The target is the putative galactitol-specific IIB component of a PTS system from the Terrabacteria group, or possibly one domain of it.

Target sequence: MKKCKILCVCGSGTVSSAMVAGKITEQLNERGWEVHAVETSPNGVETALSGDTYDLIACVSPVYQDFGIPKVNAVGMLTGMSENQVIEECLKILDNK

Starting binder sequence: SRRSWRLFLMIIEEMEEEFLWFLEEEEKKNGGSFDFSDEEILEIVKNFFNNFKDILKRLGFSEEEIKEMYDILTRRVIERYRNR

Predicted starting complex, target first:
């Protein structure tokens, strides 16, 4: 399987980022990707990025600063209305890495 | 319990902000010409909440508390979306 690392960000570090990380991992696994997902809050993003290399940032809360890493709005994984669209965006980023 | 109430409020506030951000981003994809109806918001909030239901039960929230969370979230999202 191909490997990727994803940083998942929610506002207060509650259950939202854990749920999105699990759902994205599950869907990307079905597409041949082994996913290492790390969870943080917006305040923790810079620290997480200084400590490792990430392929994309899956946002459940806005991350306004540009860190040079592609950002995907991942709230659609929770709403159920845009799950396929979120996964397609992730795959476009990952297929071009 | 007292801790469950604080967690209840934190979850509601976080979901509300995430949901409003989702709606804003969906409008941008449509060039800002799209506006969600109350019925569309209700359906989207229902789907959003269904994704959280199992986690909320594992955190110890009763069915009655989960229904209250859904009602509160729905009302707050519609009100804030209409007043954005």
């Amino acid at each position: 399987m191909k490997k990727c690392k994803i940083l998942c960000v929610c506002g207060s570090g509650t259950v939202s980022s854990a749920m999105v990380a699990g759902k994205i991992t599950e869907q990307l696994n079905e597409r041949g990707w082994e996913v290492h997902a790390v969870e943080t809050s917006p305040n923790g993003v810079e620290t997480a990025l200084s400590g490792d290399t990430y392929d994309l940032i899956a946002c459940v809360s806005p991350v306004y600063q540009d860190f040079g890493i592609p950002k995907v709005n991942a709230v659609g994984m929770l709403t159920g209305m845009s799950e396929n669209q979120v996964i397609e965006e992730c795959l476009k980023i990952l297929d071009n890495k | 319990s007292r801790r469950s109430w604080r967690l209840f409020l934190m979850i509601i506030e976080e979901m509300e902000e995430e949901f409003l951000w989702f709606l804003e981003e969906e409008e941008k994809k449509n060039g800002g010409s799209f506006d969600f109806s109350d019925e569309e918001i209700l359906e989207i909030v229902k789907n959003f909440f269904n994704n959280f239901k199992d986690i909320l039960k594992r955190l110890g929230f009763s069915e009655e508390e989960i229904k209250e969370m859904y009602d509160i979230l729905t009302r707050r999202v519609i009100e804030r979306y209409r007043n954005r």

Every structure and binding effect described here is predicted by computation rather than measured.

What p.Ile11Leu does to predicted binding is strengthen it. Ile11, in the binder's first helix, has no lasting contact with the target, whereas leucine just grazes target Val15. Binder Glu14 also gains a hydrogen bond to the backbone of target Ser12, so the benefit may be partly indirect. This mutant becomes the current lead.

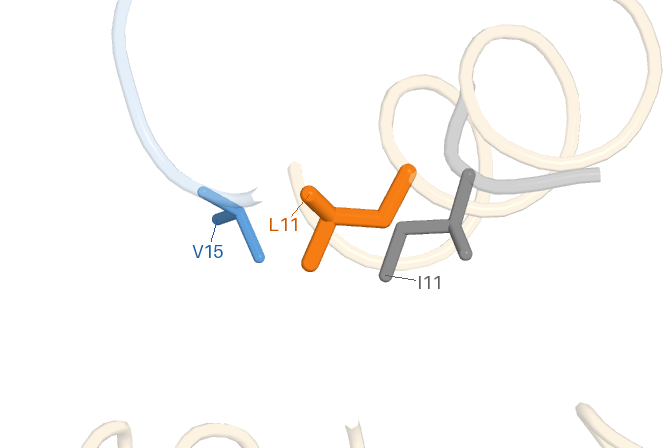
p.Ile11Leu beside target Val15, with the old side chain gray, the new one orange and target residues blue. Here and below, any dashes link polar atoms that lie close in one sampled model; the description keeps to bonds found in a majority of the models.

Within the binder, p.Glu14Lys/p.Phe22Tyr greatly decreases predicted affinity. In the current lead, Glu14 hydrogen-bonds to the target's Gly11–Ser12 loop, and Phe22 rests on target Val75, Gly76, Thr79 and Met81. The mutant reverses one charge, adds a hydroxyl at a largely nonpolar patch, and cannot be placed reliably on the target. Either mutation could be responsible, and both are dropped.

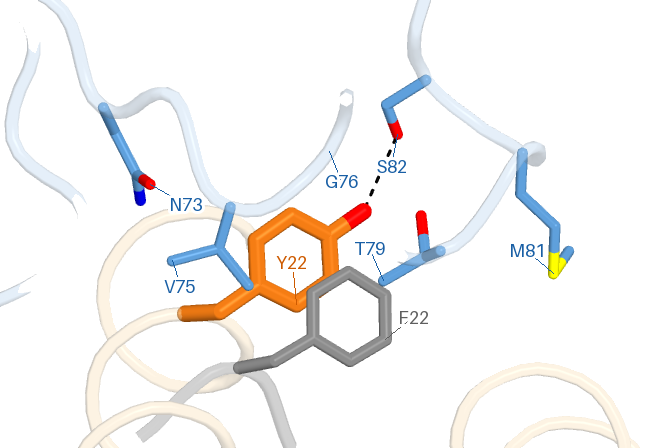
p.Phe22Tyr with target Asn73, Val75, Gly76, Thr79, Met81 and Ser82.

If the binder undergoes p.Met15Arg/p.Glu25Asp, its complex is expected to form more readily. Met15 makes no consistent contact, but the long, polar arginine hydrogen-bonds to target Ser16. Further along the first helix, Glu25 only brushes target Asn73, while the shorter aspartate sits against it and forms a hydrogen bond. Either could explain the gain, and both enter the current lead.

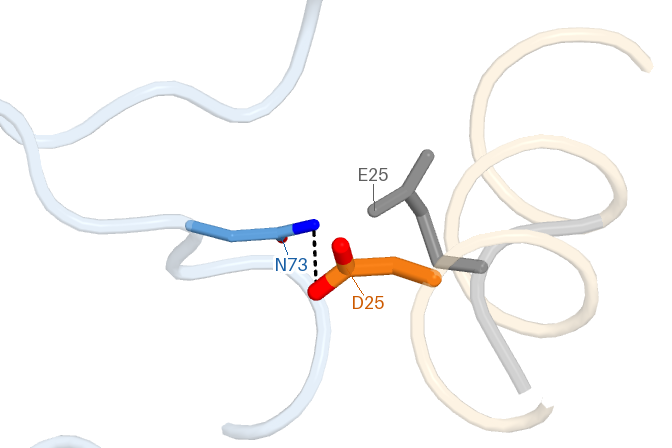
p.Glu25Asp with target Asn73.

Next is p.Phe22His. Predicted affinity for the target: much worse. Histidine keeps the contacts with target Val75, Thr79 and Met81 and even hydrogen-bonds to Thr79, but it loses Gly76, and binder Asn51 lets go of target Lys23. A new hydrogen bond apparently cannot make up for a larger, nonpolar ring on this patch. Phe22 stays.

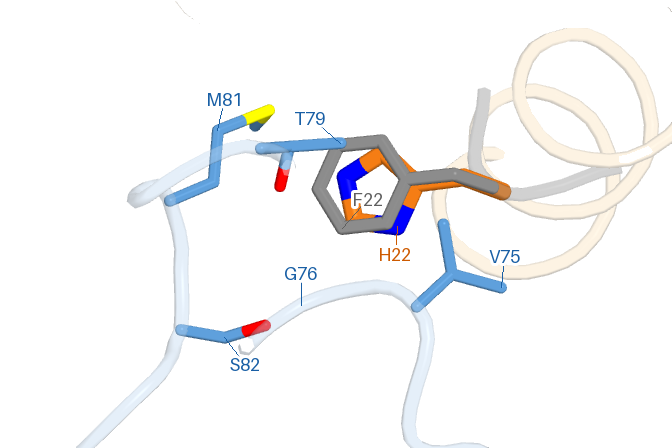
p.Phe22His with target Val75, Gly76, Thr79, Met81 and Ser82.

Following p.Glu18Gln/p.Trp21Ser, the target is predicted to be bound far less well than by the current lead. Binder Glu18 hydrogen-bonds to target Ser16 and leans on Val60, while Trp21 covers target Cys59, Val60, Ser61, Pro62, Asn73 and Val75. The mutant has no dependable binding position and is discarded. Serine probably leaves that broad surface bare, though the lost charge at position 18 may matter too.

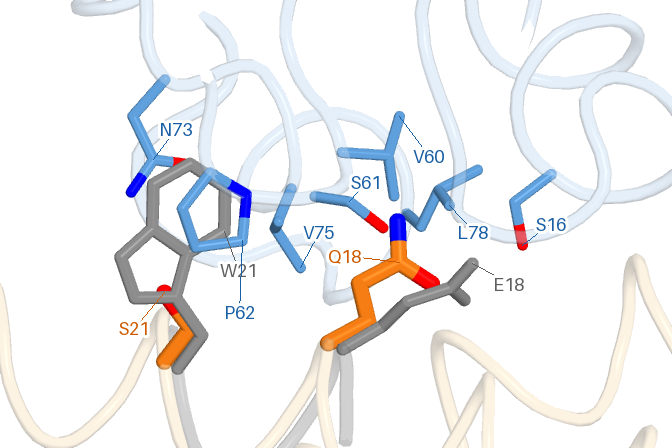
p.Glu18Gln/p.Trp21Ser laid onto the earlier design's pose, with target Ser16, Val60, Ser61, Pro62, Asn73, Val75 and Leu78.

The modelled effect of p.Asn51His is to weaken binding sharply. Asn51, in the binder's second helix, lies against target Leu78 and hydrogen-bonds both to its backbone and to target Lys23. An amide can donate and accept at once, and the bulkier histidine may not match that geometry. The model finds no convincing arrangement for this complex, and Asn51 is kept.

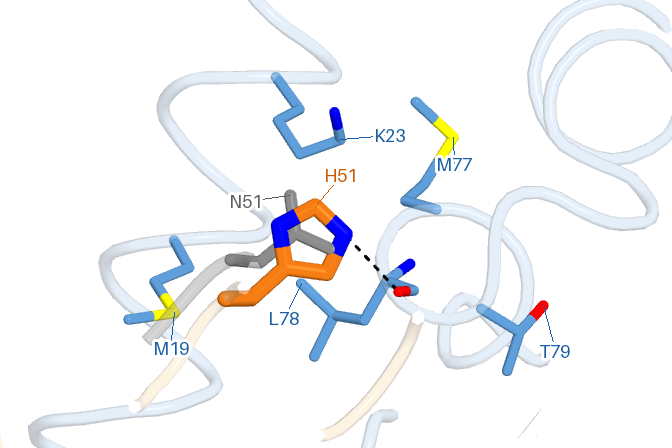
p.Asn51His with target Met19, Lys23, Met77, Leu78 and Thr79.

The p.Glu14Asp change greatly lowers the binder's computed affinity. Glutamate nestles against target Gly11 and Ser12, hydrogen-bonding to both backbones and to the serine side chain. Aspartate keeps only the side-chain bond. Contacts shift elsewhere too: binder Phe19 and Asn47 pick up target Thr79, while Phe48 loses it and Asn51 loses Lys23. The charge is unchanged, so the likely problem is reach. Glu14 remains.

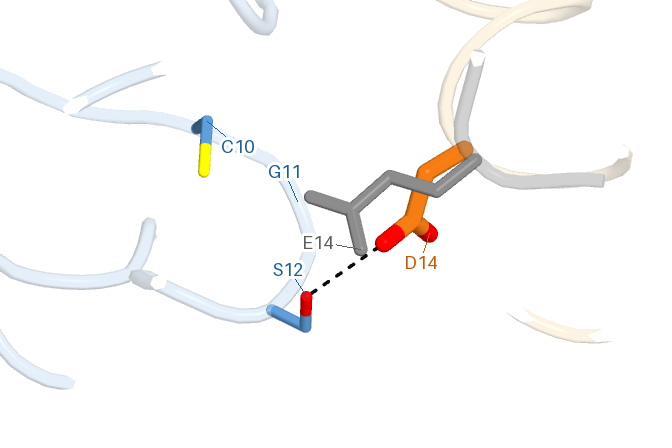
p.Glu14Asp with target Cys10, Gly11 and Ser12.

If the binder undergoes p.Glu14Gln, its complex is predicted to form far less readily. Glutamine has the length of glutamate without its charge, and the mutant yields no trustworthy pose. Taken with aspartate, this suggests that the target loop needs both full reach and a carboxylate, a good acceptor for backbone NH groups. The current lead is unchanged.

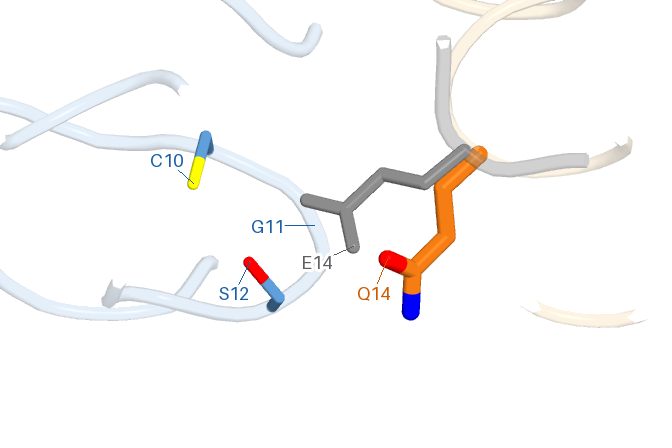
p.Glu14Gln with target Cys10, Gly11 and Ser12.

Next is p.Trp21Phe. Predicted affinity for the target: improved. Phenylalanine covers the same target residues as tryptophan, Cys59 through Pro62 plus Asn73 and Val75, and its backbone now hydrogen-bonds to Asn73. Binder Asp25 gives up its own bond to Asn73, while Phe48 gains contact with target Val75. The smaller ring may let the helices settle more snugly. Phe21 joins the current lead.

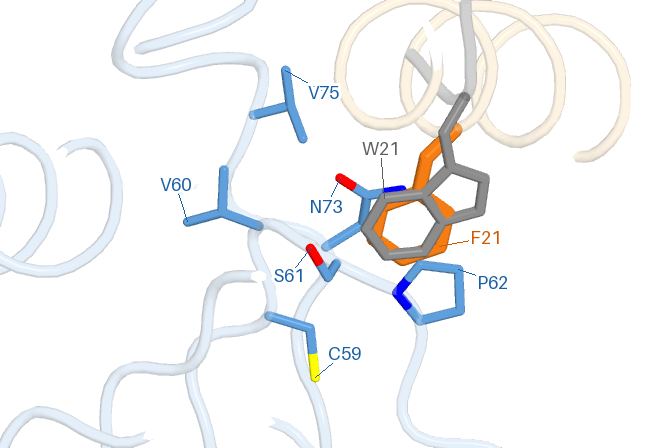
p.Trp21Phe with target Cys59, Val60, Ser61, Pro62, Asn73 and Val75.

Following p.Lys29Arg, the target is expected to be bound about as well as by the current lead. Lysine and arginine, at this first-helix position, each form a salt bridge with target Glu89. Either positive group seems to serve, and Lys29 is retained.

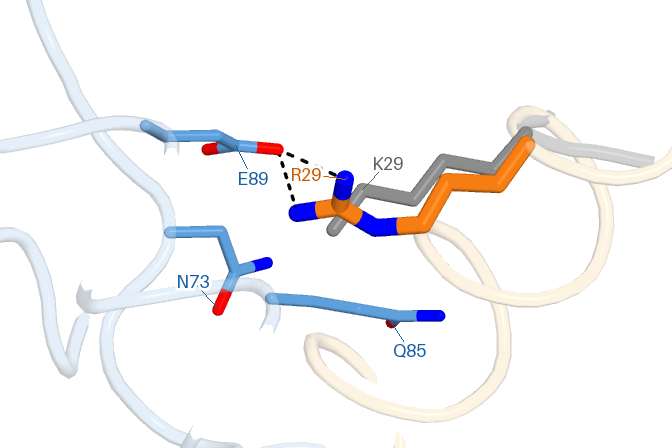
p.Lys29Arg with target Asn73, Gln85 and Glu89.

What p.Phe52His does to modelled binding is weaken it greatly. Phe52, in the second helix, presses on target Val15 and Met19. Histidine keeps Met19 but trades Val15 for Leu78. Binder Phe19 gains target Thr79, yet Glu14 loses its hold on Gly11, and Phe48 leaves Val75. A polar ring probably suits this greasy surface poorly, unsettling the wider interface. The mutation is set aside.

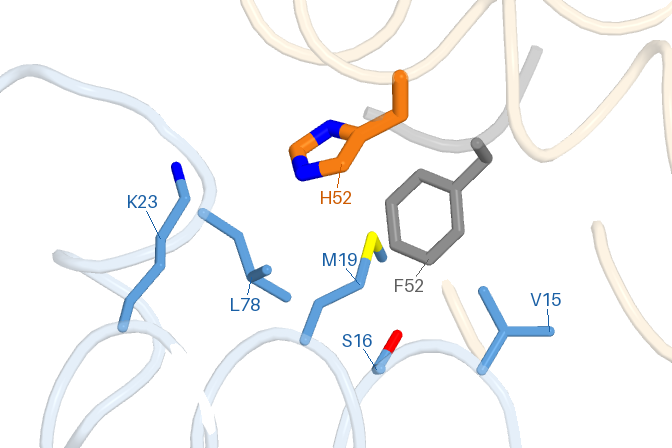
p.Phe52His with target Val15, Ser16, Met19, Lys23 and Leu78.

Within the binder, p.Glu26Gln/p.Phe34Tyr increases predicted affinity. Glu26 hydrogen-bonds to target Ser82, whereas glutamine bonds to Gln85. Binder Phe22 gains contact with Ser82, and Phe36 loses target Met81. Position 34, in a binder loop, has no persistent target contact with either ring. The visible change centers on position 26, but the two effects cannot be separated. Both mutations pass into the current lead.

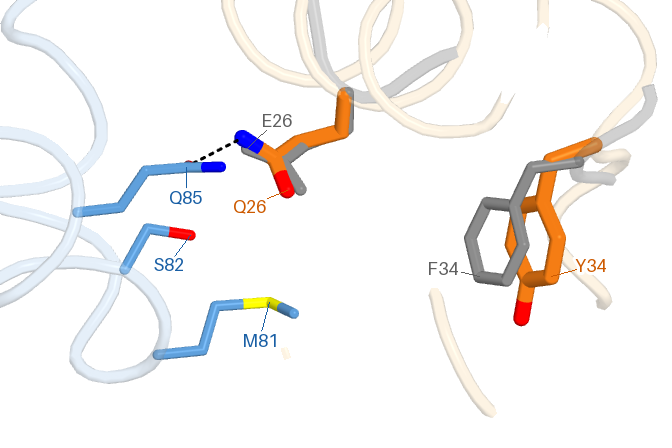
p.Glu26Gln/p.Phe34Tyr with target Met81, Ser82 and Gln85.

If this updated binder undergoes p.Lys29Arg, its complex is predicted to form about as readily. Arginine preserves the salt bridge with target Glu89 and also rests against Gln85. An added contact need not bring a benefit, and Lys29 again stays.

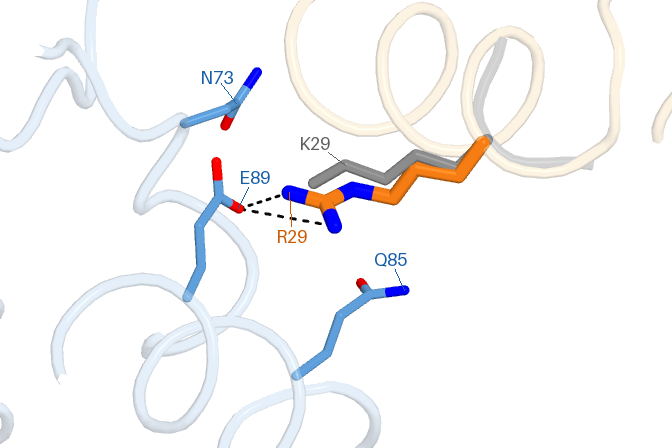
p.Lys29Arg with target Asn73, Gln85 and Glu89.

Next is p.Asn51His, now on the newer lead. Predicted affinity for the target: worse. This time there is a pose to inspect. Histidine keeps the contact and backbone hydrogen bond with target Leu78 but loses the bond to Lys23. Binder Phe48 also slips off target Thr79, although Lys29 gains Gln85. Asparagine's ability to bridge Leu78 and Lys23 seems to matter, and it is kept.

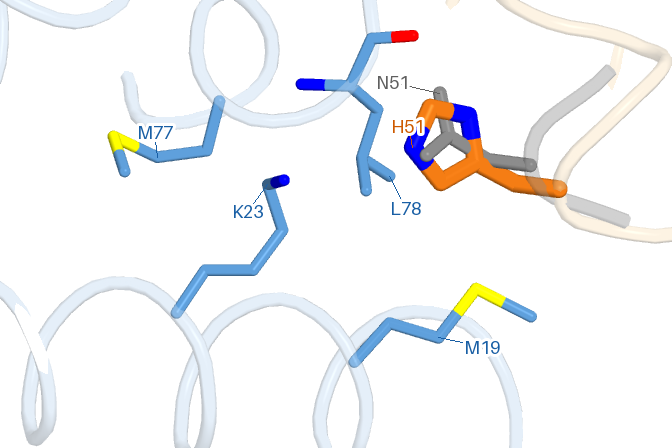
p.Asn51His with target Met19, Lys23, Met77 and Leu78.

Following p.Gln26Lys/p.Phe48Tyr, the target is predicted to be bound much less well than by the current lead. Lys26 hydrogen-bonds to target Ser82 in place of Gln85, and binder Phe22 loses Ser82. In the second helix, Phe48 touches target Val75, Leu78 and Thr79, but tyrosine misses Val75. Binder Asn51 also shifts its packing from Leu78 to Met19. The new charge or the new hydroxyl could be at fault, and neither is adopted.

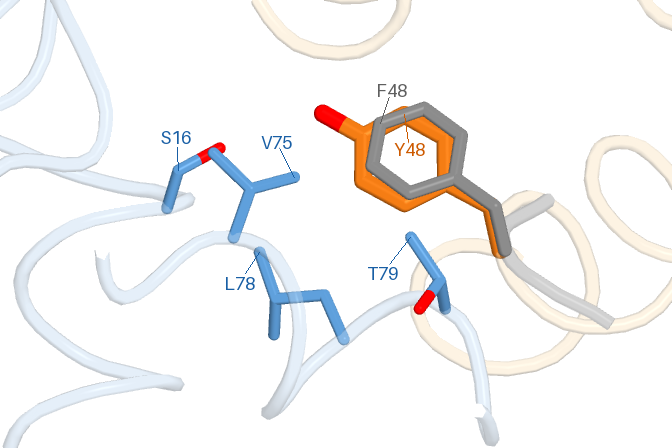
p.Phe48Tyr with target Ser16, Val75, Leu78 and Thr79.

The computed effect of p.Phe48Tyr/p.Asn51Ser is to weaken binding. Tyr48 again misses target Val75, hinting that its hydroxyl fits poorly there. The short Ser51 keeps the hydrogen bond to the backbone of target Leu78, but neither lies against that residue nor reaches Lys23. Both positions give something up, so the loss cannot be assigned to one. The current lead stands.

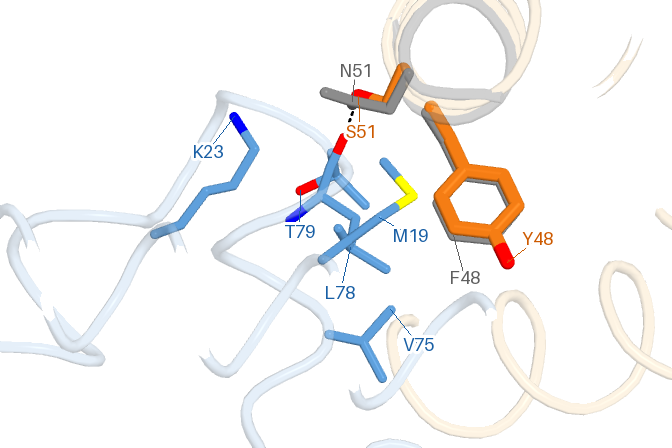
p.Phe48Tyr/p.Asn51Ser with target Met19, Lys23, Val75, Leu78 and Thr79.

The p.Asn51Lys change greatly decreases the binder's predicted affinity. Lysine still touches target Leu78, but it forfeits asparagine's hydrogen bonds and brings a positive charge close to target Lys23. Binder Phe22 and Phe48 also lose target Ser82 and Val75, respectively. Repulsion probably compounds the missing bonds, and Asn51 remains.

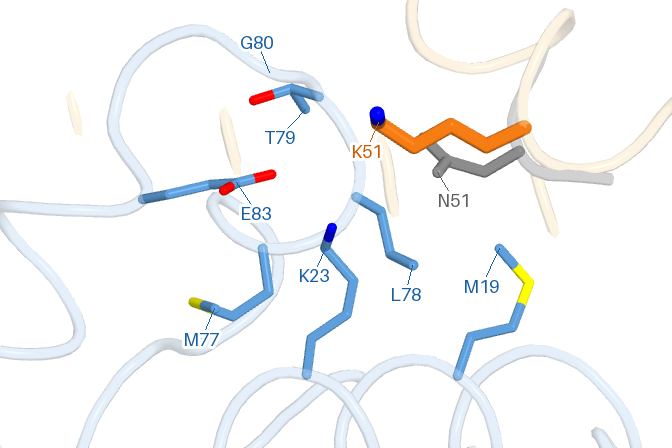
p.Asn51Lys with target Met19, Lys23, Met77, Leu78, Thr79, Gly80 and Glu83.

If the binder undergoes p.Arg15Asn/p.Glu18Asp, its complex is expected to form far less readily. Arg15 and Glu18 both hydrogen-bond to target Ser16, and Glu18 also touches Val60. With both shortened, the binder has no credible placement on the target. Lost reach is a plausible cause, though neither mutation is tested alone, and both are dropped.

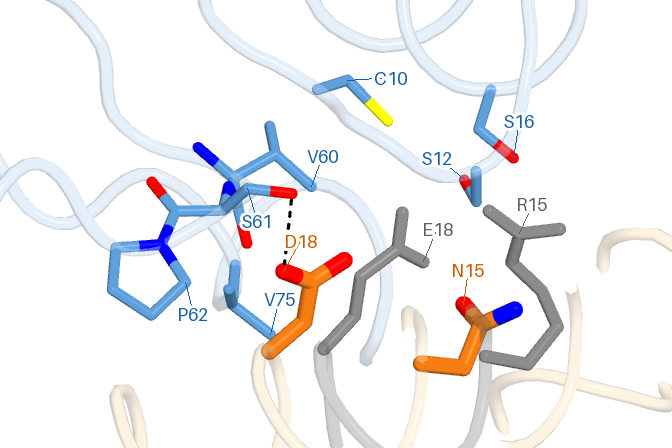
p.Arg15Asn/p.Glu18Asp with target Cys10, Ser12, Ser16, Val60, Ser61, Pro62 and Val75.

The best design overall carries p.Ile11Leu/p.Met15Arg/p.Trp21Phe/p.Glu25Asp/p.Glu26Gln/p.Phe34Tyr. It is predicted to bind far better than the starting binder, with a confidently modelled interface.

Final binder sequence: SRRSWRLFLMLIEEREEEFLFFLEDQEKKNGGSYDFSDEEILEIVKNFFNNFKDILKRLGFSEEEIKEMYDILTRRVIERYRNR

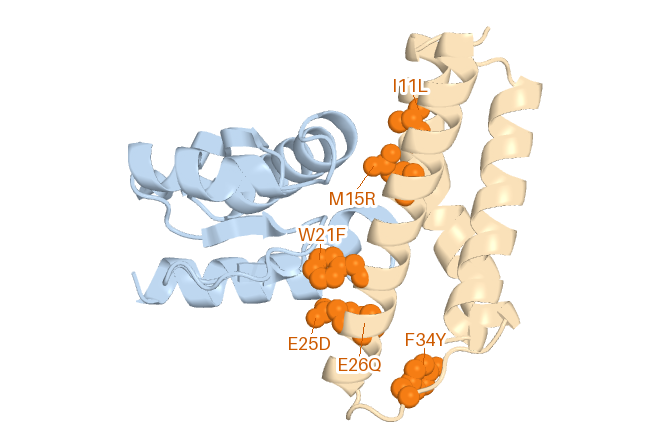
The whole final complex, with the target pale blue, the binder pale orange and the side chains that differ from the start as orange spheres.

For this target, the predictions favor two helices presenting a nonpolar core. In the binder's first helix, Phe21 covers target Cys59 through Pro62, where it does better than tryptophan, and Phe22 covers Val75, Gly76, Thr79 and Met81. In the second, Phe48 and Phe52 span target Val75, Leu78, Thr79, Val15 and Met19, flanked by the unvaried Ile44 and Ile55.

Around this core, the predictions favor polar side chains of the right length and charge. Position 14 needs glutamate for the target's Gly11–Ser12 loop, and position 51 needs asparagine to bridge target Lys23 and the Leu78 backbone. Lysine or arginine at position 29 pairs with target Glu89. Arg15 and Glu18 at target Ser16, Asp25 at Asn73 and Gln26 at Gln85 also belong to the favored design, though these positions were only changed in pairs. Leucine is preferred to isoleucine at position 11.

The predictions argue against histidine at position 22, 51 or 52, shortening or neutralizing Glu14, and placing a positive charge beside target Lys23. Tyrosine at position 22 or 48 and serine at 21 or 51 also look unfavorable, with less certainty because each came with another mutation.